# Nanobody variants against a Hyphomicrobiales amidohydrolase

Target, an amidohydrolase from Hyphomicrobiales (possibly one domain of it): MADTSARLFNCCTGHAAPDWKQFERLELAGCMDDPSEPGHTLGLLPAFKAKFFTIYGRFPEPDGTCEAITDVFYPLEALEVAAELALLSGLPVIVHPSLADC

Starting nanobody, numbered sequentially along the chain: DVQLVESGGGLVQPGGSLRLSCAASGFTSSILVMGWFRQAPGKEREFIGAISWRGGSTFYAVSVKGRFTISRDNSKNTLYLQMNSLRPEDTAVYYCAAVAPETGDYYYGKHYWGQGTLVTVSS

Backbone model:
Amino acid sequence: MADTSARLFNCCTGHAAPDWKQFERLELAGCMDDPSEPGHTLGLLPAFKAKFFTIYGRFPEPDGTCEAITDVFYPLEALEVAAELALLSGLPVIVHPSLADC
Amino acid sequence: DVQLVESGGGLVQPGGSLRLSCAASGFTSSILVMGWFRQAPGKEREFIGAISWRGGSTFYAVSVKGRFTISRDNSKNTLYLQMNSLRPEDTAVYYCAAVAPETGDYYYGKHYWGQGTLVTVSS
């Protein structure tokens, strides 16, 4: 039942791979839903606070914004998914320092 | 030194089978994912499939699903590609690839590539 599209691209339209050329890198961060604002997400959390983990595509400067690619519940799976997306995209992956100690 | 060394390529008849191996050595960090790509003459490199190293999840390109199987032996740090029901269009150089962390670096994954092994499917 595990669908590769849902595992790798669940934040993308149609669970399809994005155009990787628009990004300069991928980033992995710990996240949680914002309890004060439904539908919003708090990011850049240390692993012990995170409720889920998101891999983002980072747009080049001067934009500097990002686009969520996929959400993953488990930290070890998130590391694997980040590596799988790095392999598929050819992009470097940045793990935020708060997660480096996992 | 990090190395990925493919082996097992050769000449095989249509409908035949072949098993490729990729031995990984020299990694000081855990390998995160390994996978296979191929490149036929005059064509772009094509993703075949990958396996996440710890969890063992596999995923495949549509063109090979059902015919090719990726597996690994973690005790030997070796990736395998079992190719069945081979067709002339499977003729290509097959490359092993890996992503693993690089020491002292903020970015999580460095890409590593083997030099390739040739598979020819012909009568």

All structures and binding outcomes here are computed predictions, not experimental measurements.

## Step 1: S57R

S57R is likely an improvement in predicted binding. In the binder's CDR2, S57 only grazes target R7, while the longer arginine lies against it. The added packing may outweigh the repulsion between their positive charges. This variant becomes the baseline.

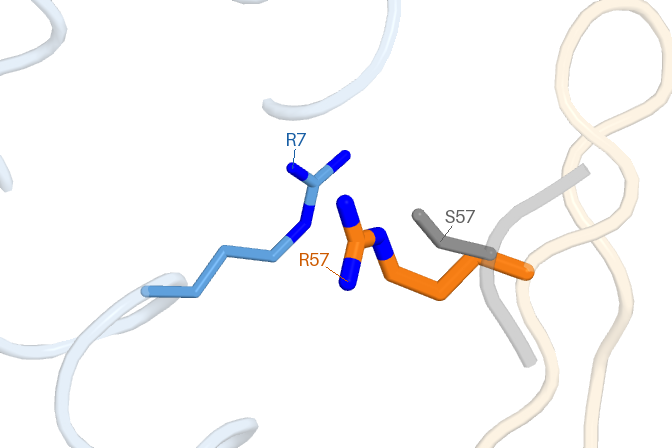
S57R beside target R7, with the old side chain gray, the new one orange and target residues blue. Dashes in these pictures mark polar contacts in a single prediction; some don't hold up in repeat predictions, and the text doesn't count them.

## Step 2: R57Q/Y106V/H111M

R57Q/Y106V/H111M is predicted to bind far more loosely than the baseline. Beforehand, binder R57 meets target R7, binder Y106 skims target I94, V95 and A100, and binder H111 touches target A86 and G90, hydrogen-bonding to the A86 backbone. The variant cannot be placed reliably, and no single change can be blamed.

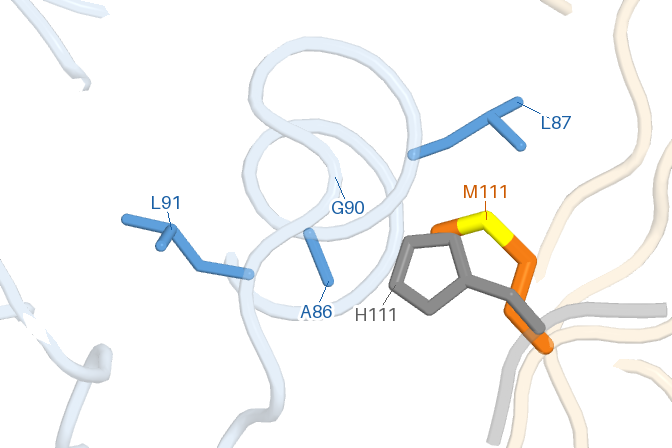
H111M with target A86, L87, G90 and L91.

## Step 3: R57P/F59L/Y107L

The computed consequence of R57P/F59L/Y107L is greatly weakened binding. In the baseline, binder R57 contacts target R7, binder F59 covers target T4, L8 and E84, and binder Y107 rests on target I94. Proline might distort CDR2, but without a dependable structure the cause is unresolved.

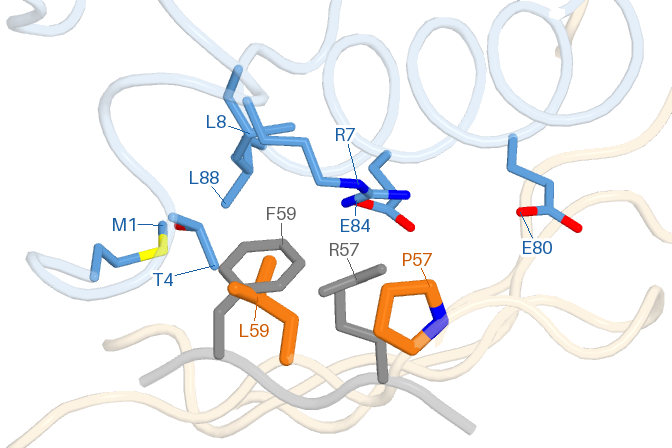
F59L and R57P with target M1, T4, R7, L8, E80, E84 and L88.

## Step 4: F59Y

Our model estimates that F59Y diminishes binding. Tyrosine keeps phenylalanine's contacts with target T4, L8 and E84 and adds L88, so the contacts do not explain the loss. Its hydroxyl may be costly to bury beside leucines. The baseline keeps F59.

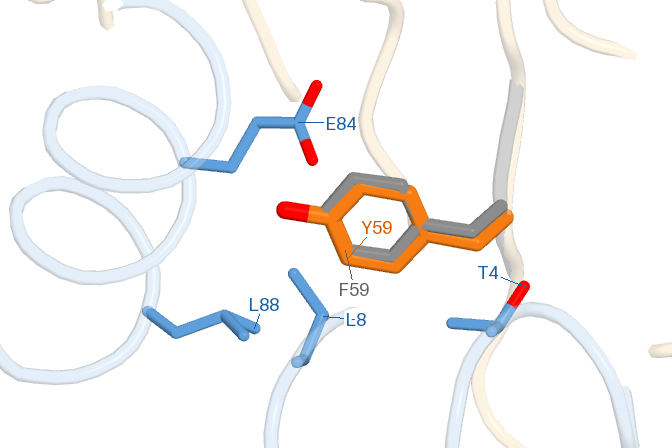
F59Y with target T4, L8, E84 and L88.

## Step 5: V99M

With V99M applied, binding is expected to be sharply reduced. In CDR3, V99 sits against target helix residues A86 and L87. Methionine meets A83 and A86 instead, while binder H111 picks up target L87. A compact, branched side chain seems to fit this helix better, and V99 stays.

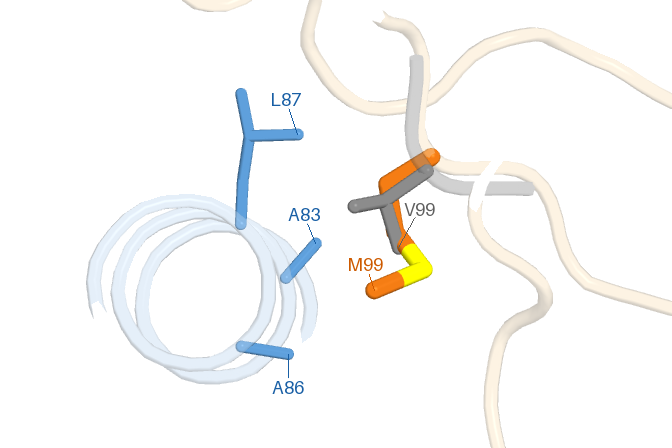
V99M with target A83, A86 and L87.

## Step 6: H111F

H111F is likely a major setback for predicted binding. Phenylalanine cannot reproduce histidine's side-chain hydrogen bond to the target A86 backbone, and its larger ring may crowd the space near target G90. Either explanation is tentative, since the variant has no reliable binding geometry.

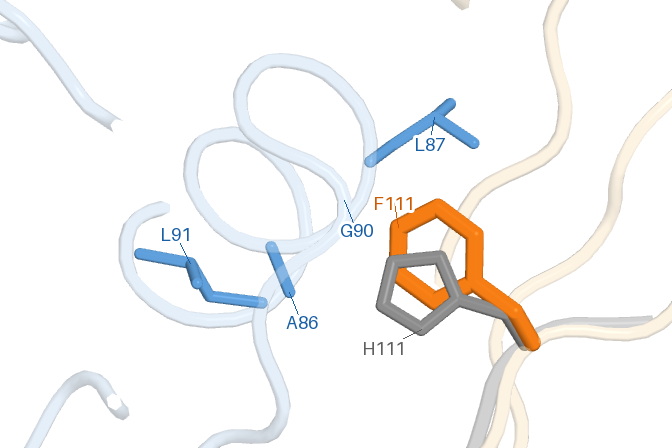
H111F with target A86, L87, G90 and L91.

## Step 7: G35I

G35I is modelled as a far looser binder than the baseline. G35, in CDR1, lies just within reach of target L87. The variant's placement is uncertain, but isoleucine plausibly takes up room that this leucine needs.

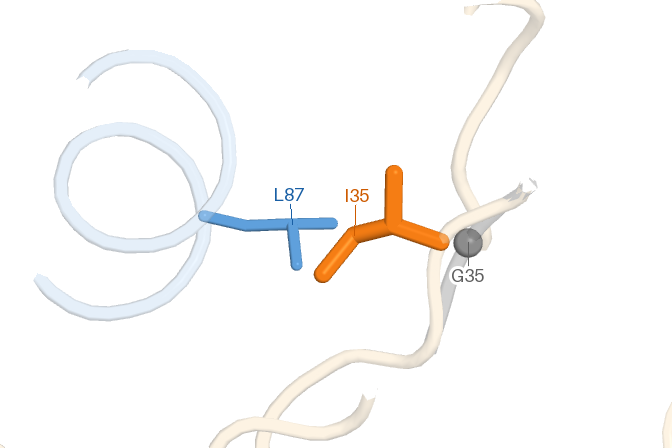
G35I laid onto the earlier design's pose, with target L87.

## Step 8: V33D

The predicted consequence of V33D is severely weakened binding. In CDR1, V33 nestles against target A83, E84 and L87. No trustworthy complex emerges with aspartate, which would presumably bury a negative charge beside target E84. The baseline still carries only S57R.

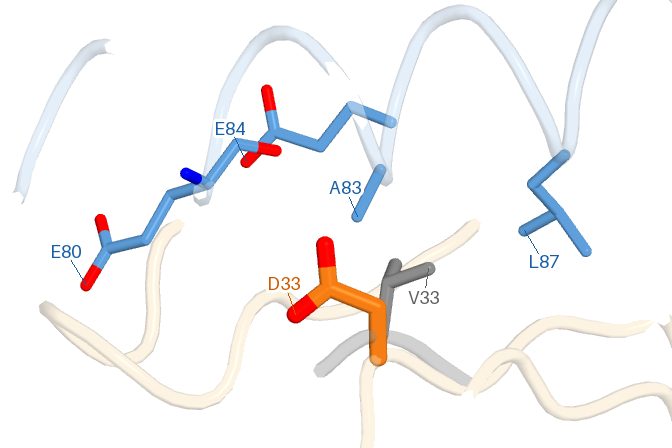
V33D laid onto the earlier design's pose, with target E80, A83, E84 and L87.

## Step 9: G109L

Our model estimates that G109L boosts binding. In CDR3, glycine only brushes target P92 and V93. Leucine reaches L79, A82 and A83 on the target helix and V93 and V95 on the neighbouring strand, and forms a backbone hydrogen bond with V93. Filling this hydrophobic groove probably explains the gain.

Nearby, binder Y107 gains target A100, binder H111 gains target L91, and binder Y108 gives up target V93. G109L joins the baseline.

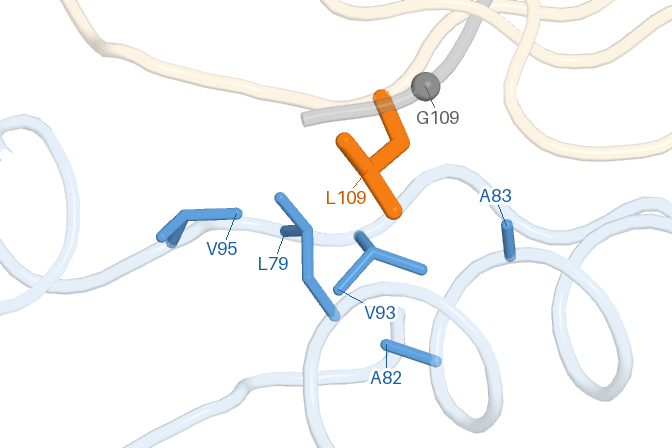
G109L with target L79, A82, A83, V93 and V95.

## Step 10: H111S

With H111S applied, predicted binding is roughly maintained. Serine loses histidine's hydrogen bond to target A86 and its packing against A86, G90 and L91, making only glancing contact with A86 and L87. That bond therefore looks dispensable, at least with binder L109 present, which makes bulk the likelier problem in H111F. The baseline retains H111.

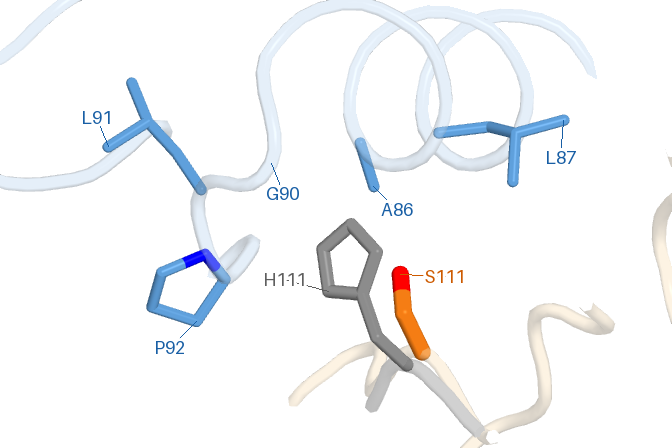
H111S with target A86, L87, G90, L91 and P92.

## Step 11: M34W/R57W/H111W

M34W/R57W/H111W is predicted to be a large setback. Tryptophans replace a methionine marginally touching target L87, an arginine against target R7, and the histidine beside target A86, G90 and L91. Crowding is plausible, but the variant has no settled placement and the changes cannot be separated. None is kept.

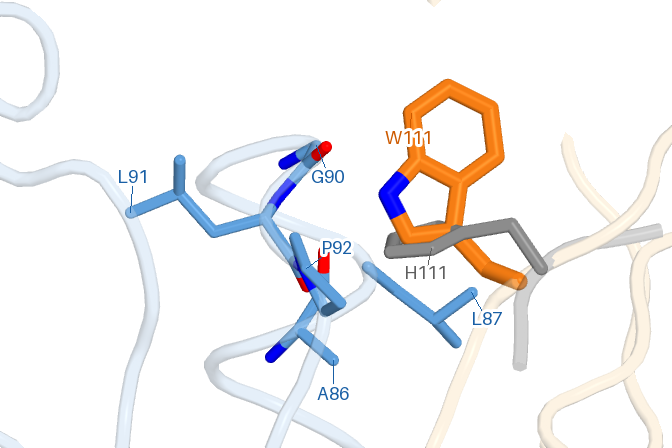
H111W with target A86, L87, G90, L91 and P92.

## Step 12: V33Y

V33Y is computed to bind much more loosely than the baseline. Tyrosine retains valine's contacts with target A83, E84 and L87, reaches E80 and hydrogen-bonds to E84, while binder R57 loses its packing against target R7. The ring may be too large to let the surrounding loops seat properly, despite its added contacts.

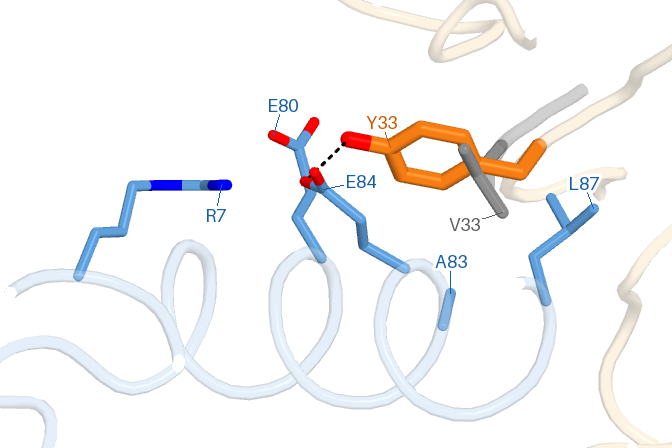
V33Y with target R7, E80, A83, E84 and L87.

## Step 13: A97F/Y108W/H111M

The modelled consequence of A97F/Y108W/H111M is much weaker binding. Binder F97 presses on target L87, which alanine hardly reaches. Binder W108 extends tyrosine's contact with target I94 to P92 and V93. Binder M111 trades histidine's hydrogen bond and packing for target L87.

Elsewhere, binder R54 gains a backbone hydrogen bond to target E80, but binder V33, F37 and F47 lose target E84, L87 and L88, respectively. The combined bulk may lift the target helix off the framework. The baseline stands.

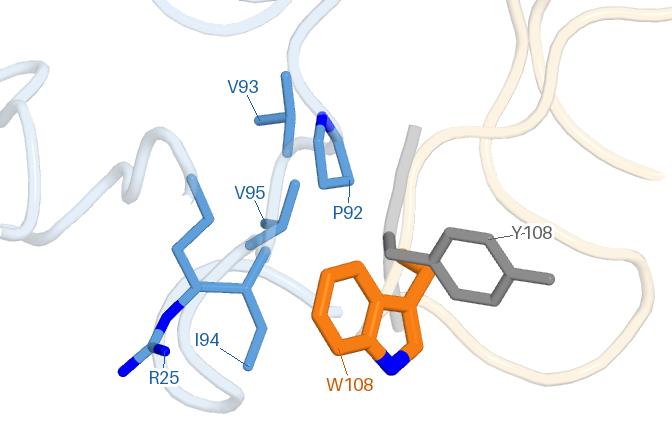
Y108W with target R25, P92, V93, I94 and V95.

## Step 14: F59L/P101L/Y107W

Our model estimates that F59L/P101L/Y107W strengthens binding. Binder L59 keeps target T4 and L88, drops E84 and adds M1 and L8. Binder L101 reaches target L79, whereas proline has no lasting contact. Binder W107 preserves tyrosine's backbone hydrogen bond to target V95 and its packing against V95 and A100, and adds L99. Binder H111 loses target L91.

Broader hydrophobic coverage may explain the gain, though no change can be credited alone. All three enter the baseline.

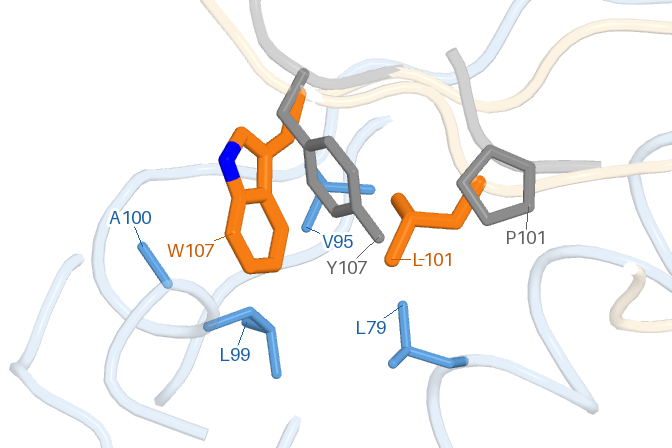
Y107W and P101L with target L79, V95, L99 and A100.

## Step 15: Y108F

With Y108F applied, binding is expected to stay about the same. Tyrosine rests on target I94, while phenylalanine only skims V93, I94 and V95. Binder Y106 also loses target I94, and binder R57 gains a salt bridge with target E80. These shifts may offset each other. The baseline keeps Y108.

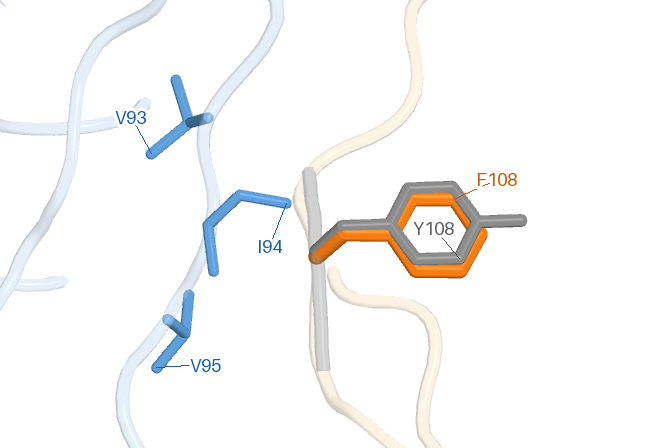
Y108F with target V93, I94 and V95.

## Step 16: V33P

V33P is likely a setback for modelled binding. Proline holds target A83 and L87 but loses E84. Binder L32 also comes away from target L79 and A83, and binder L59 from target T4. Proline's constrained backbone may reshape CDR1, and the change is not kept.

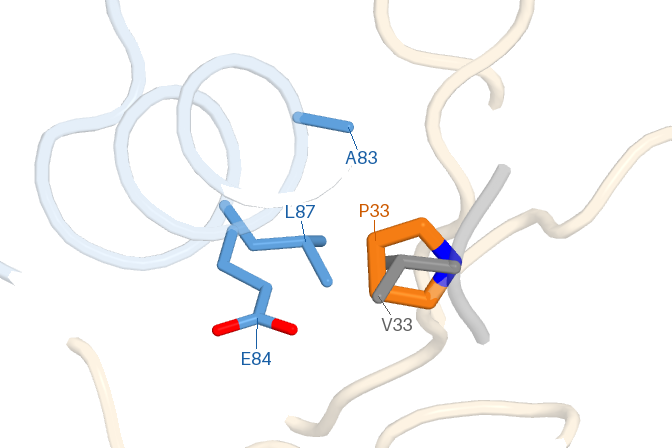
V33P with target A83, E84 and L87.

## Step 17: V33R

V33R is predicted to bind far more loosely than the baseline. Arginine keeps valine's contacts with target A83, E84 and L87 and forms a salt bridge with E84, but approaches the positive charge of target R7. Binder L32 loses target L79, and binder L59 loses target L8. Bulk and repulsion probably outweigh the salt bridge, so V33 stays.

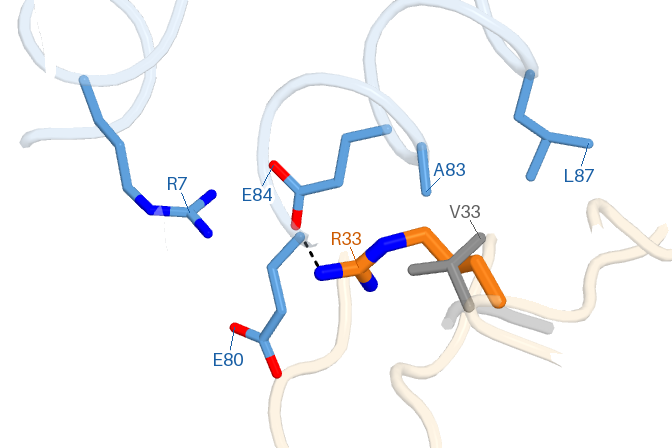
V33R with target R7, E80, A83, E84 and L87.

## Final design: S57R/F59L/P101L/Y107W/G109L

The step 14 variant ranks best overall. It is predicted to bind far better than the starting nanobody, with a confidently modelled interface.

Final sequence: DVQLVESGGGLVQPGGSLRLSCAASGFTSSILVMGWFRQAPGKEREFIGAISWRGGRTLYAVSVKGRFTISRDNSKNTLYLQMNSLRPEDTAVYYCAAVALETGDYWYLKHYWGQGTLVTVSS

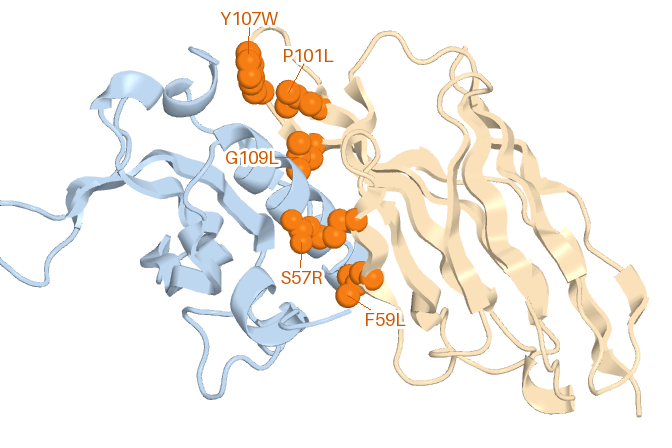
The whole final complex, with the target pale blue, the binder pale orange and side chains that differ from the start as orange spheres.

## What the predictions favor

The predictions favor close hydrophobic packing along the target helix from L79 to L88, supplied by binder L32, V33, V99 and L101 and framework F37 and F47. Binder position 33 appears to need a small nonpolar side chain with an unconstrained backbone, since valine outranks aspartate, tyrosine, arginine and proline. Compact residues are also preferred at binder G35 and V99.

In CDR3, the favored arrangement has L109 filling the groove between the target's helix and strand, with the backbones of binder W107 and L109 hydrogen-bonded to target V95 and V93. Binder position 108 accepts tyrosine or phenylalanine, and 111 accepts histidine or serine. In CDR2, arginine outranks serine at 57. Binder L59, L101 and W107 are supported only as a set.

The predictions disfavor added bulk at binder positions 33, 35, 99 and 111, charge or proline at 33, and tyrosine at 59. At position 33, even a new hydrogen bond or salt bridge does not appear to make up for a poorer fit against the target helix.